# Mutating a minibinder against a Neisseria toxin 21 domain protein

The target was the novel toxin 21 domain-containing protein from Neisseria meningitidis, or possibly one domain of it: MVKTADGYKAIAHIQAGDRVLSKDEASGKTEYKPVTARYGNPYQETVYIEVSDGIGNSQTLVSNKIHPFYSQGKWIQADRLKKGDTLLSESGAKQTVQNITLKQQPLKAYNLTVADWHTYFVKSSQAETEGVWVHNDCSSRKTPSTPVYENDSEAYAAAKKLGYRKIKERTRNDAAIFKKGKSYISRDVDSHNGGAWKEASSPKNLNRKETRNGTFDKNLNRIGD

The starting design was a 63-residue helical minibinder: DEEEEKLEKLIDWYIEEFKKIFLDVSEDEILMFLETYFVNSDKEYTFDEVYESAKVYLLGSGI

Here is the predicted structure of the unmutated complex.
Amino acid sequence: MVKTADGYKAIAHIQAGDRVLSKDEASGKTEYKPVTARYGNPYQETVYIEVSDGIGNSQTLVSNKIHPFYSQGKWIQADRLKKGDTLLSESGAKQTVQNITLKQQPLKAYNLTVADWHTYFVKSSQAETEGVWVHNDCSSRKTPSTPVYENDSEAYAAAKKLGYRKIKERTRNDAAIFKKGKSYISRDVDSHNGGAWKEASSPKNLNRKETRNGTFDKNLNRIGD
Amino acid sequence: DEEEEKLEKLIDWYIEEFKKIFLDVSEDEILMFLETYFVNSDKEYTFDEVYESAKVYLLGSGI
């Protein structure tokens, strides 16, 4: 659940243009800011974060390993939170971590890009507590180009039609890798030549231009380097 | 090669079974879950193990 101008809303139902409660790290000011994008990506592991407000309410947050939570002046990845760490609520009240559990369980994890301040508030769907303060992916750097596939879900649907299947490895740019026989493809994040795919003979070779077989259109026709 | 073909057939079987169970979930989402789940081809899984994980992925919300 994400705190919106219309109350808490399931993150899977958030759309670009929706206004979510955001907090400016520098000033501490809160305002409703527009969501500019929503991303949903598969992760192989799930982090369960149990927190308590100290007045009889608790919740369990469900997160990927890397999502940043604000604790005591720092942004801390979900899998690095520890019992006793405090998360910050909407009101400025604290919720204290009671338990962290990492499971080898696939999770579709959502993240938002939020205008200006890049933060928002989340809670579990059944919780009576306030939402806790989180950051959108601070390593999220948008390129100026227009990619053919903007996320792993689009790439996955297209790769499936080409006879490819997703594998465990990911590119250095955190794109899903798909395999068919000895051929490995990943979505072209930059699309400088209008390319849809990069292709190589191994997952390692996808990460470097000099080791890739080139850049390909959505039908796997080679169109460049 | 033979192991990849076995995995493809297993995944195709789970797709057909899960389409009957997860009525509001697209085939593409089911496939994405299954591909994520079966990254380790050396492990054997029961239907119940796969199904419980599928519920978390397909019906849950995470950040």

In the starting model, binder helices 2 and 3 lay against the target's Pro42, Gln44 and the stretch from Gln105 to Lys108. The binder's tail reached toward target Tyr110 and the strand carrying Val62 and Ser63. Every structure and binding outcome here was computed, and none was measured. Each mutant was made from, and compared with, the best design so far, called the parent.

## Met32Glu

Met32, on binder helix 2, rested against target Pro42. Changing it to glutamate was predicted to be harmless but no improvement, so the parent stayed. The glutamate kept that contact, touched target Tyr156 and formed a salt bridge with target Lys108. Those gains may have been offset by the cost of partly burying a charge.

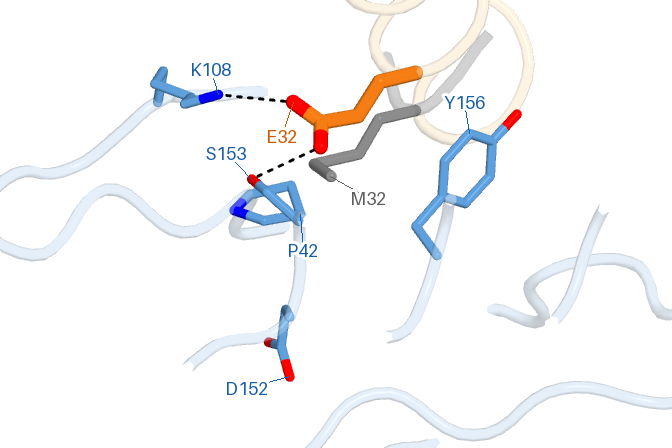
Met32Glu, with the old side chain in gray, the new one in orange, and target Pro42, Lys108 and Tyr156 in blue. These views use one predicted model apiece and draw its polar contacts as dashes; the description keeps to bonds found in a majority of the models.

## Tyr57Arg

Tyr57, on binder helix 3, lay across target Pro42, Pro106, Leu107 and Lys108. With arginine there, predicted binding was far weaker. The complex could not be modelled reliably, but a flexible cation is probably a poor substitute for a flat ring against prolines, especially beside a lysine.

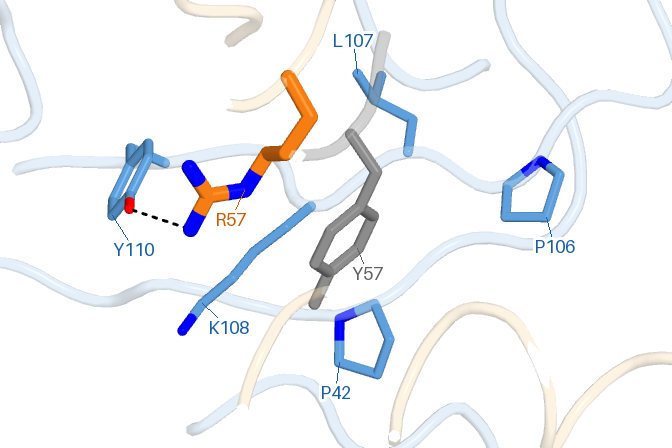
Tyr57Arg among target Pro42, Pro106, Leu107 and Lys108.

## Ile63Gln

The binder's terminal Ile63 nestled against target Ser63, His67, Phe69 and Val122, while its backbone hydrogen-bonded to those of target Val62 and Asn64. The glutamine mutant underperformed badly in silico and had no dependable placement. A polar amide presumably could not replace a branched hydrocarbon in this partly hydrophobic niche.

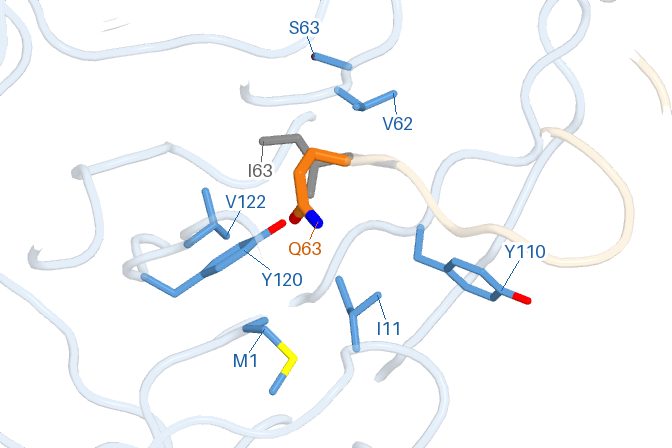
Ile63Gln near target Val62, Ser63, Tyr110 and Val122.

## Glu4Asp + Leu7Phe

Glu4 and Leu7, on binder helix 1, both only grazed target Arg165. Mutating them together left predicted binding about the same, and neither change was kept. Asp4 made no consistent contact and Phe7 still just brushed that arginine, suggesting that this end of the helix contributed little in this pose.

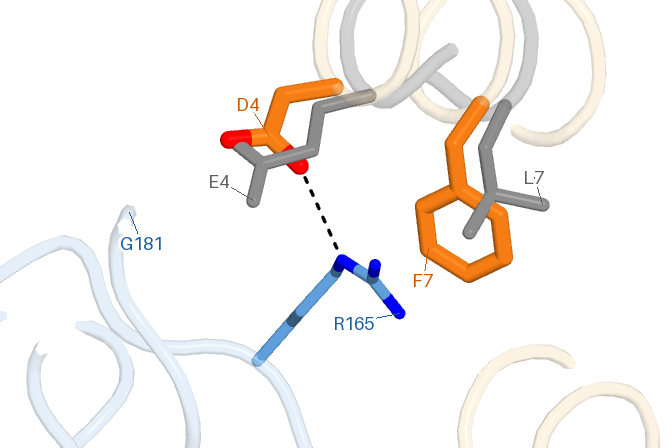
Glu4Asp + Leu7Phe with target Arg165 and Gly181, the old binder superposed on the new pose.

## Glu35Phe + Tyr57Leu

Glu35, on binder helix 2, was in marginal contact with target Arg165, while Tyr57 covered the patch around target Pro42 and Pro106. The double mutant was a poorer predicted binder. No trustworthy model emerged. Leucine may have covered the patch less well than the ring, but the effects of the two mutations could not be separated.

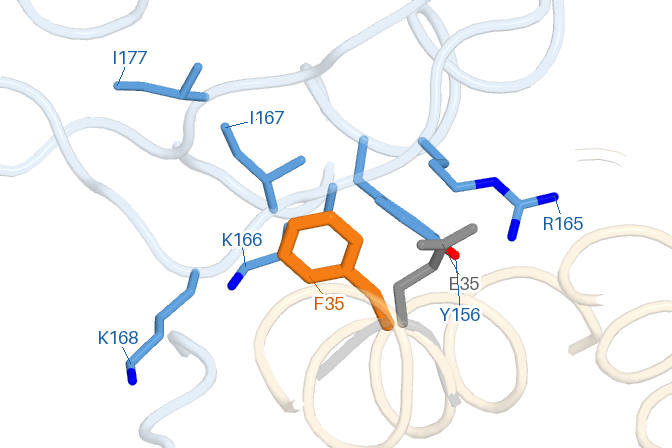
Glu35Phe superposed on the parent's pose, near target Tyr156, Arg165 and Lys166.

## Met32Arg + Ser61Leu

Binder Met32 touched target Pro42, and Ser61, in the binder's tail, skimmed target Ile11, Ala12 and Val62. This pair of mutations was predicted to diminish binding, and the binder's position became uncertain. Arginine might have been repelled by target Lys108, or leucine might have crowded the tail.

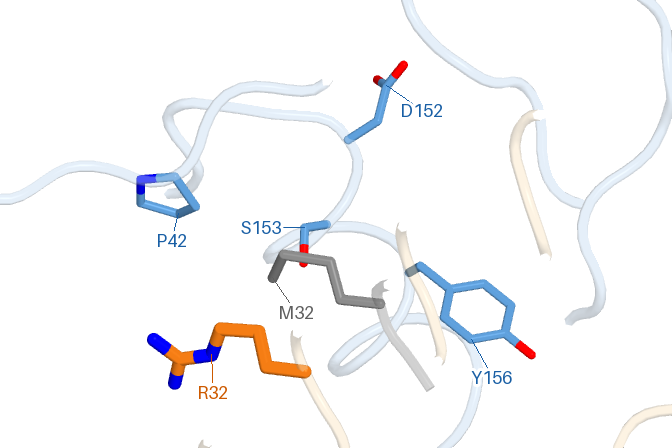
Met32Arg with target Pro42, Asp152, Ser153 and Tyr156.

## Ile63Asn

Asparagine replaced the binder isoleucine that sat against target His67, Phe69 and Val122. Predicted binding was much weaker, with no reliable docking arrangement. Amides of two lengths had now fared alike, which pointed to a need for nonpolar bulk at the terminus.

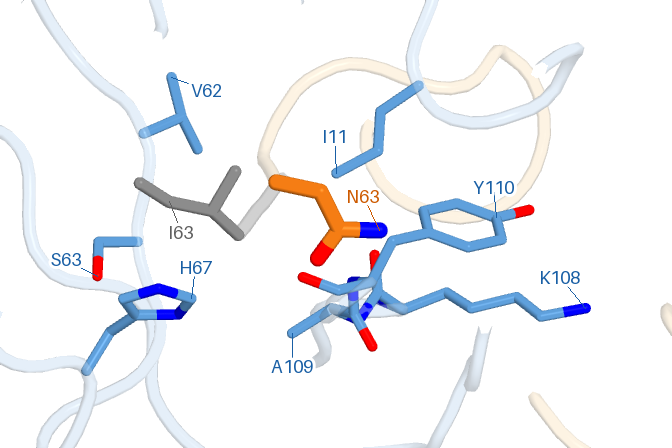
Ile63Asn superposed on the parent's pose, beside target Val62, Ser63, His67 and Tyr110.

## Glu4Leu + Tyr57Asp

Binder Glu4 scarcely reached target Arg165, whereas Tyr57 was well seated on target Pro42 and Pro106 through Lys108. Together these mutations were predicted to be very harmful, and the model did not settle on a clear complex. Aspartate was the likelier culprit, since it put a short, charged group where a ring had been, although it was not tested alone.

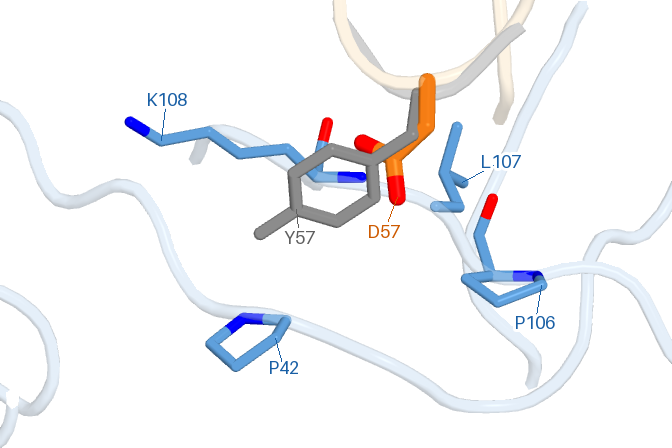
Tyr57Asp superposed on the parent's pose, against target Pro42, Pro106, Leu107 and Lys108.

## Glu35Arg + Tyr37Ala

On binder helix 2, Glu35 brushed target Arg165 and Tyr37 leaned on target Pro106. This mutant performed about as well as the parent in silico and was not carried forward. The pose shifted, bringing Arg35 against target Tyr156 but also near the like charge of target Lys166. Ala37 hardly reached the proline, while binder Thr36 picked up target Pro42. Gains and losses plausibly cancelled.

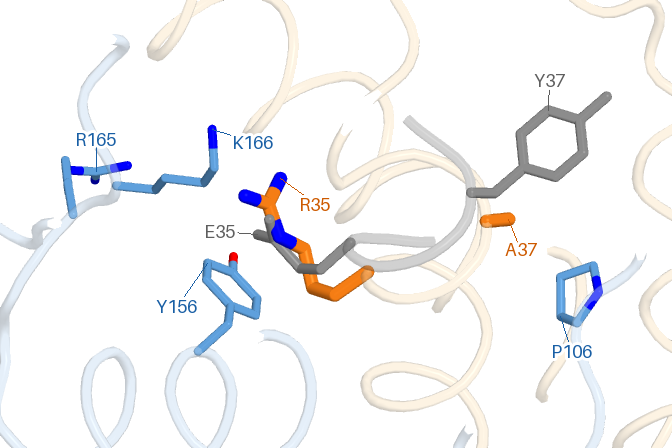
Glu35Arg + Tyr37Ala with target Pro106, Tyr156, Arg165 and Lys166.

## Glu35Val

Here binder Glu35, with its glancing contact to target Arg165, was changed alone. Valine was predicted to boost binding, and this mutant became the parent.

The binder shifted, and Val35 settled against Ser153, Tyr156 and Ala157 on a target helix. Binder helix 1 also engaged: Glu4 met target Ile167, and Glu8 formed a hydrogen bond with target Tyr156 and a salt bridge with target Lys160. Binder Val39 let go of target Gln44. A small, uncharged side chain probably allowed a closer approach to the target helix than glutamate or arginine had.

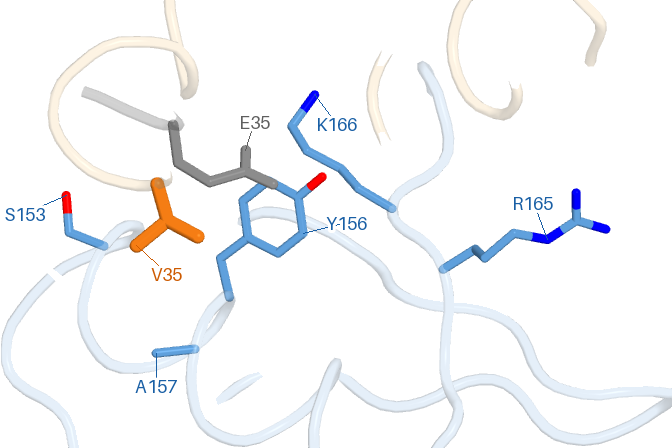
Glu35Val with target Ser153, Tyr156, Ala157 and Arg165.

## Leu7Phe + Tyr57Gln

In the new parent, binder Leu7 lightly touched target Tyr156, and Tyr57 still covered the target's two prolines. The double mutant was a far poorer predicted binder and could not be placed with confidence. Phe7 had been tolerated earlier, albeit in another pose, so suspicion fell mainly on the loss of the tyrosine ring.

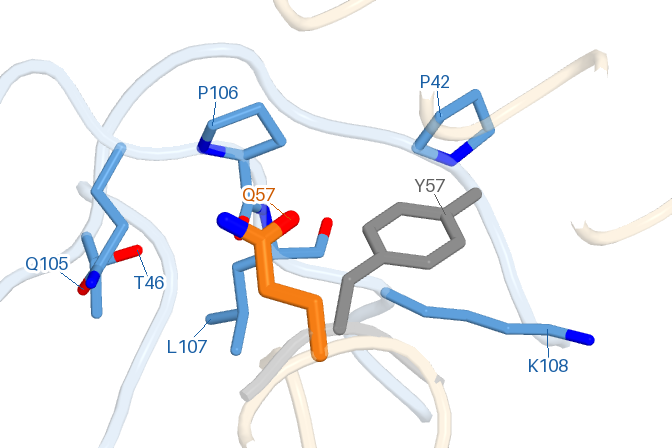
Tyr57Gln superposed on the parent's pose, near target Pro42, Pro106, Leu107 and Lys108.

## Glu29Asp

Glu29, on binder helix 2, lay along target Lys108 and formed a salt bridge with it. The aspartate mutant outperformed the parent in silico and replaced it. Asp29 kept the salt bridge without the packing. Binder Val35 lost its contact with target Ala157, and binder Thr36 lost a backbone hydrogen bond to target Gln44. These contacts did not explain the gain, though a shorter side chain may cost less to immobilize.

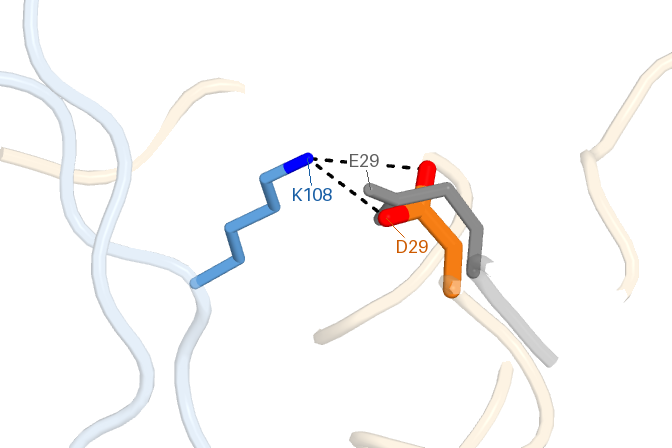
Glu29Asp beside target Lys108.

## Met32Glu with Asp29 and Val35

By now binder Met32 touched target Ser153, Glu154 and Ala157 as well as Pro42. In this setting glutamate was predicted to be harmful. It again formed a salt bridge with target Lys108 but lost touch with the target helix, and new contacts from binder Asp28 and Thr36 did not compensate. The same mutation had been neutral before, probably because methionine then had less packing to lose.

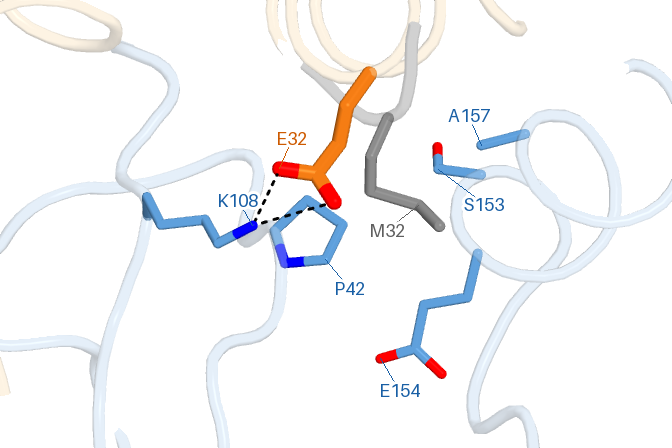
Met32Glu with target Pro42, Lys108, Ser153, Glu154 and Ala157.

## Ser53Met

Ser53, on binder helix 3, sat just within reach of target Gln105 and Pro106. Methionine was predicted to diminish binding sharply. It touched those residues no more firmly, and binder Met32 lost contact with target Ser153. So modest a change did not account for the penalty, although the extra bulk may have been hard to accommodate.

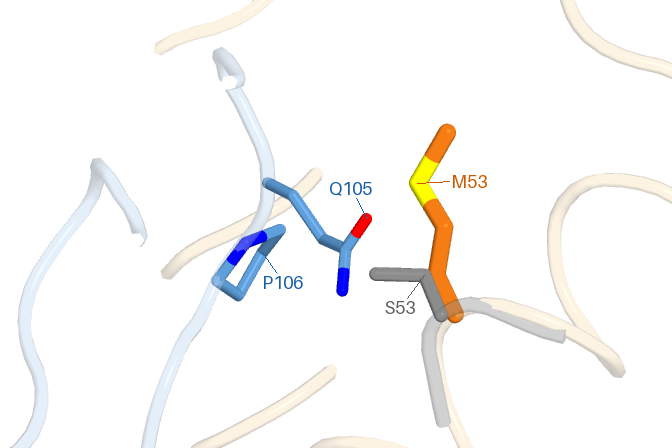
Ser53Met next to target Gln105 and Pro106.

## Asn40Pro

Asn40, in the loop after binder helix 2, made only faint contact with target Gln44. Predicted binding was stronger with proline, which was carried forward. Pro40 pressed against that glutamine, and binder Glu4, Glu5 and Leu7 gained contacts with target Lys166, Arg165 and Tyr156 respectively, Glu5 through a salt bridge. Binder Met32 drew away from target Ser153 and Glu154. Proline restricts the backbone and may have held the loop in a favorable shape.

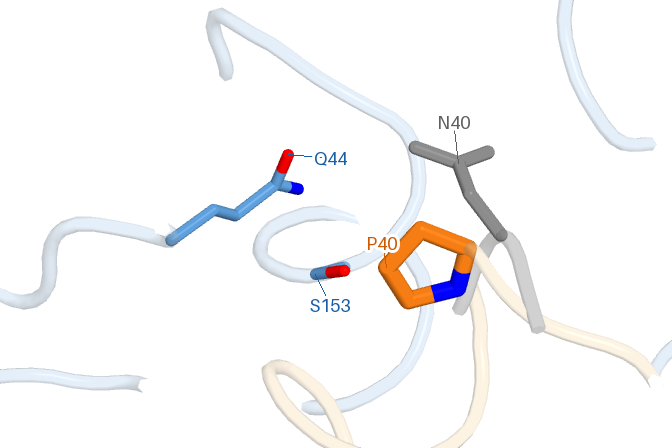
Asn40Pro with target Gln44 and Ser153.

## Val35Thr

In this parent, binder Val35 contacted target Ser153, Tyr156 and Ala157, and its backbone hydrogen-bonded to the serine. Threonine gave a better predicted binder, which became the parent. It retained those interactions and added a side-chain hydrogen bond to the backbone of target Ser153. Binder Asp28 also reached target Lys161, and Met32 regained target Glu154. Threonine is nearly the same shape as valine, so it likely supplied a useful hydroxyl without disturbing the fit.

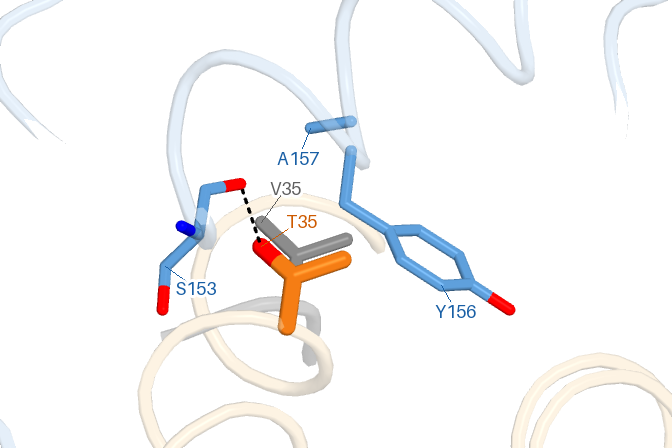
Val35Thr against target Ser153, Tyr156 and Ala157.

## Tyr57His

Histidine replaced the binder tyrosine that spanned target Pro42, Pro106, Leu107 and Lys108. The mutant underperformed by a wide margin in silico. His57 kept the leucine and lysine contacts but lost both prolines. Despite some new contacts elsewhere, binder Phe33 came off target Pro106, Thr36 left target Gln44, and Glu8 lost its salt bridge to target Lys160. A smaller, more polar ring apparently could not hold this patch together.

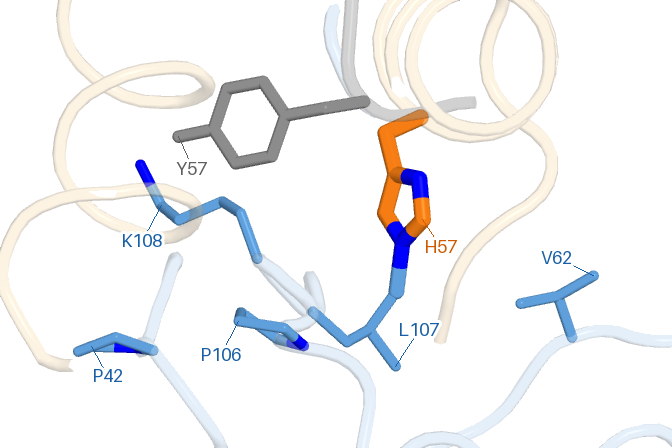
Tyr57His with target Pro42, Pro106, Leu107 and Lys108.

## Tyr37Leu + Ser61Asp

Binder Tyr37 rested on target Pro106, while Ser61 hovered at the edge of target Ala10, Ile11, Ala12 and Tyr110. The two mutations together were predicted to be helpful, and both were kept. Leu37 preserved the proline contact. Asp61 tucked against target Ala10 and Ile11 and hydrogen-bonded to the backbone of target Met1 and Ile11. Aspartate suits the free amide groups at the start of a helix, where target Ile11 sits, but neither mutation was tested alone.

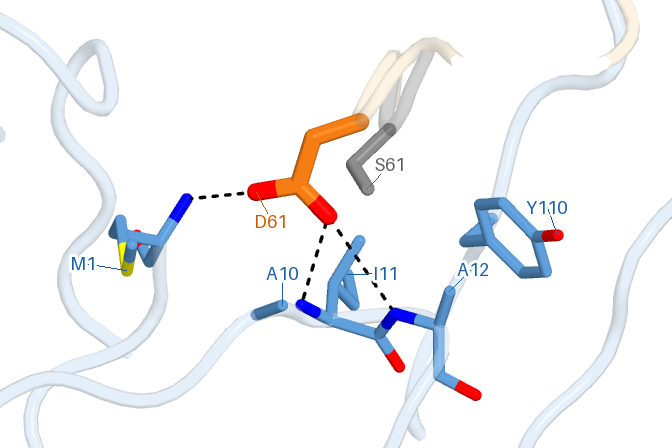
Ser61Asp near target Met1, Ala10, Ile11, Ala12 and Tyr110.

## Glu29Asp + Glu35Thr + Tyr37Leu + Asn40Pro + Ser61Asp

The best design carried these five mutations and was a far better predicted binder than the start: DEEEEKLEKLIDWYIEEFKKIFLDVSEDDILMFLTTLFVPSDKEYTFDEVYESAKVYLLGDGI

Its interface was modelled with confidence. Binder Leu7, Ile11, Leu31, Met32, Thr35 and Val39 lined the target helix around Tyr156 and Ala157. Salt bridges joined binder Glu4 to target Lys166, Glu8 and Asp12 to target Lys160, Asp28 to target Lys161, and Asp29 to target Lys108.

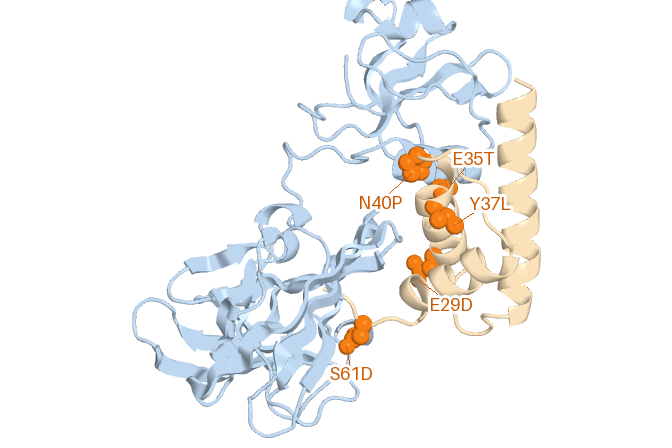
The final complex, with the target in pale blue, the binder in pale orange and the side chains that differ from the start as orange spheres.

## What this target wants from a binder

The predictions favored two anchors on the binder: tyrosine at 57, spanning target Pro42 and Pro106, and a hydrophobic isoleucine at 63, against target Phe69 and Val122. Facing the target helix, they favored a small, branched residue at binder position 35, best of all threonine, with methionine at 32. They also preferred a short acid at 29 for target Lys108, proline at 40 and, as a pair, leucine at 37 with aspartate at 61.

They argued against smaller or charged replacements for binder Tyr57, polar amides at 63, a long side chain such as methionine at 53, and glutamate at 32 once that position rested on the target helix.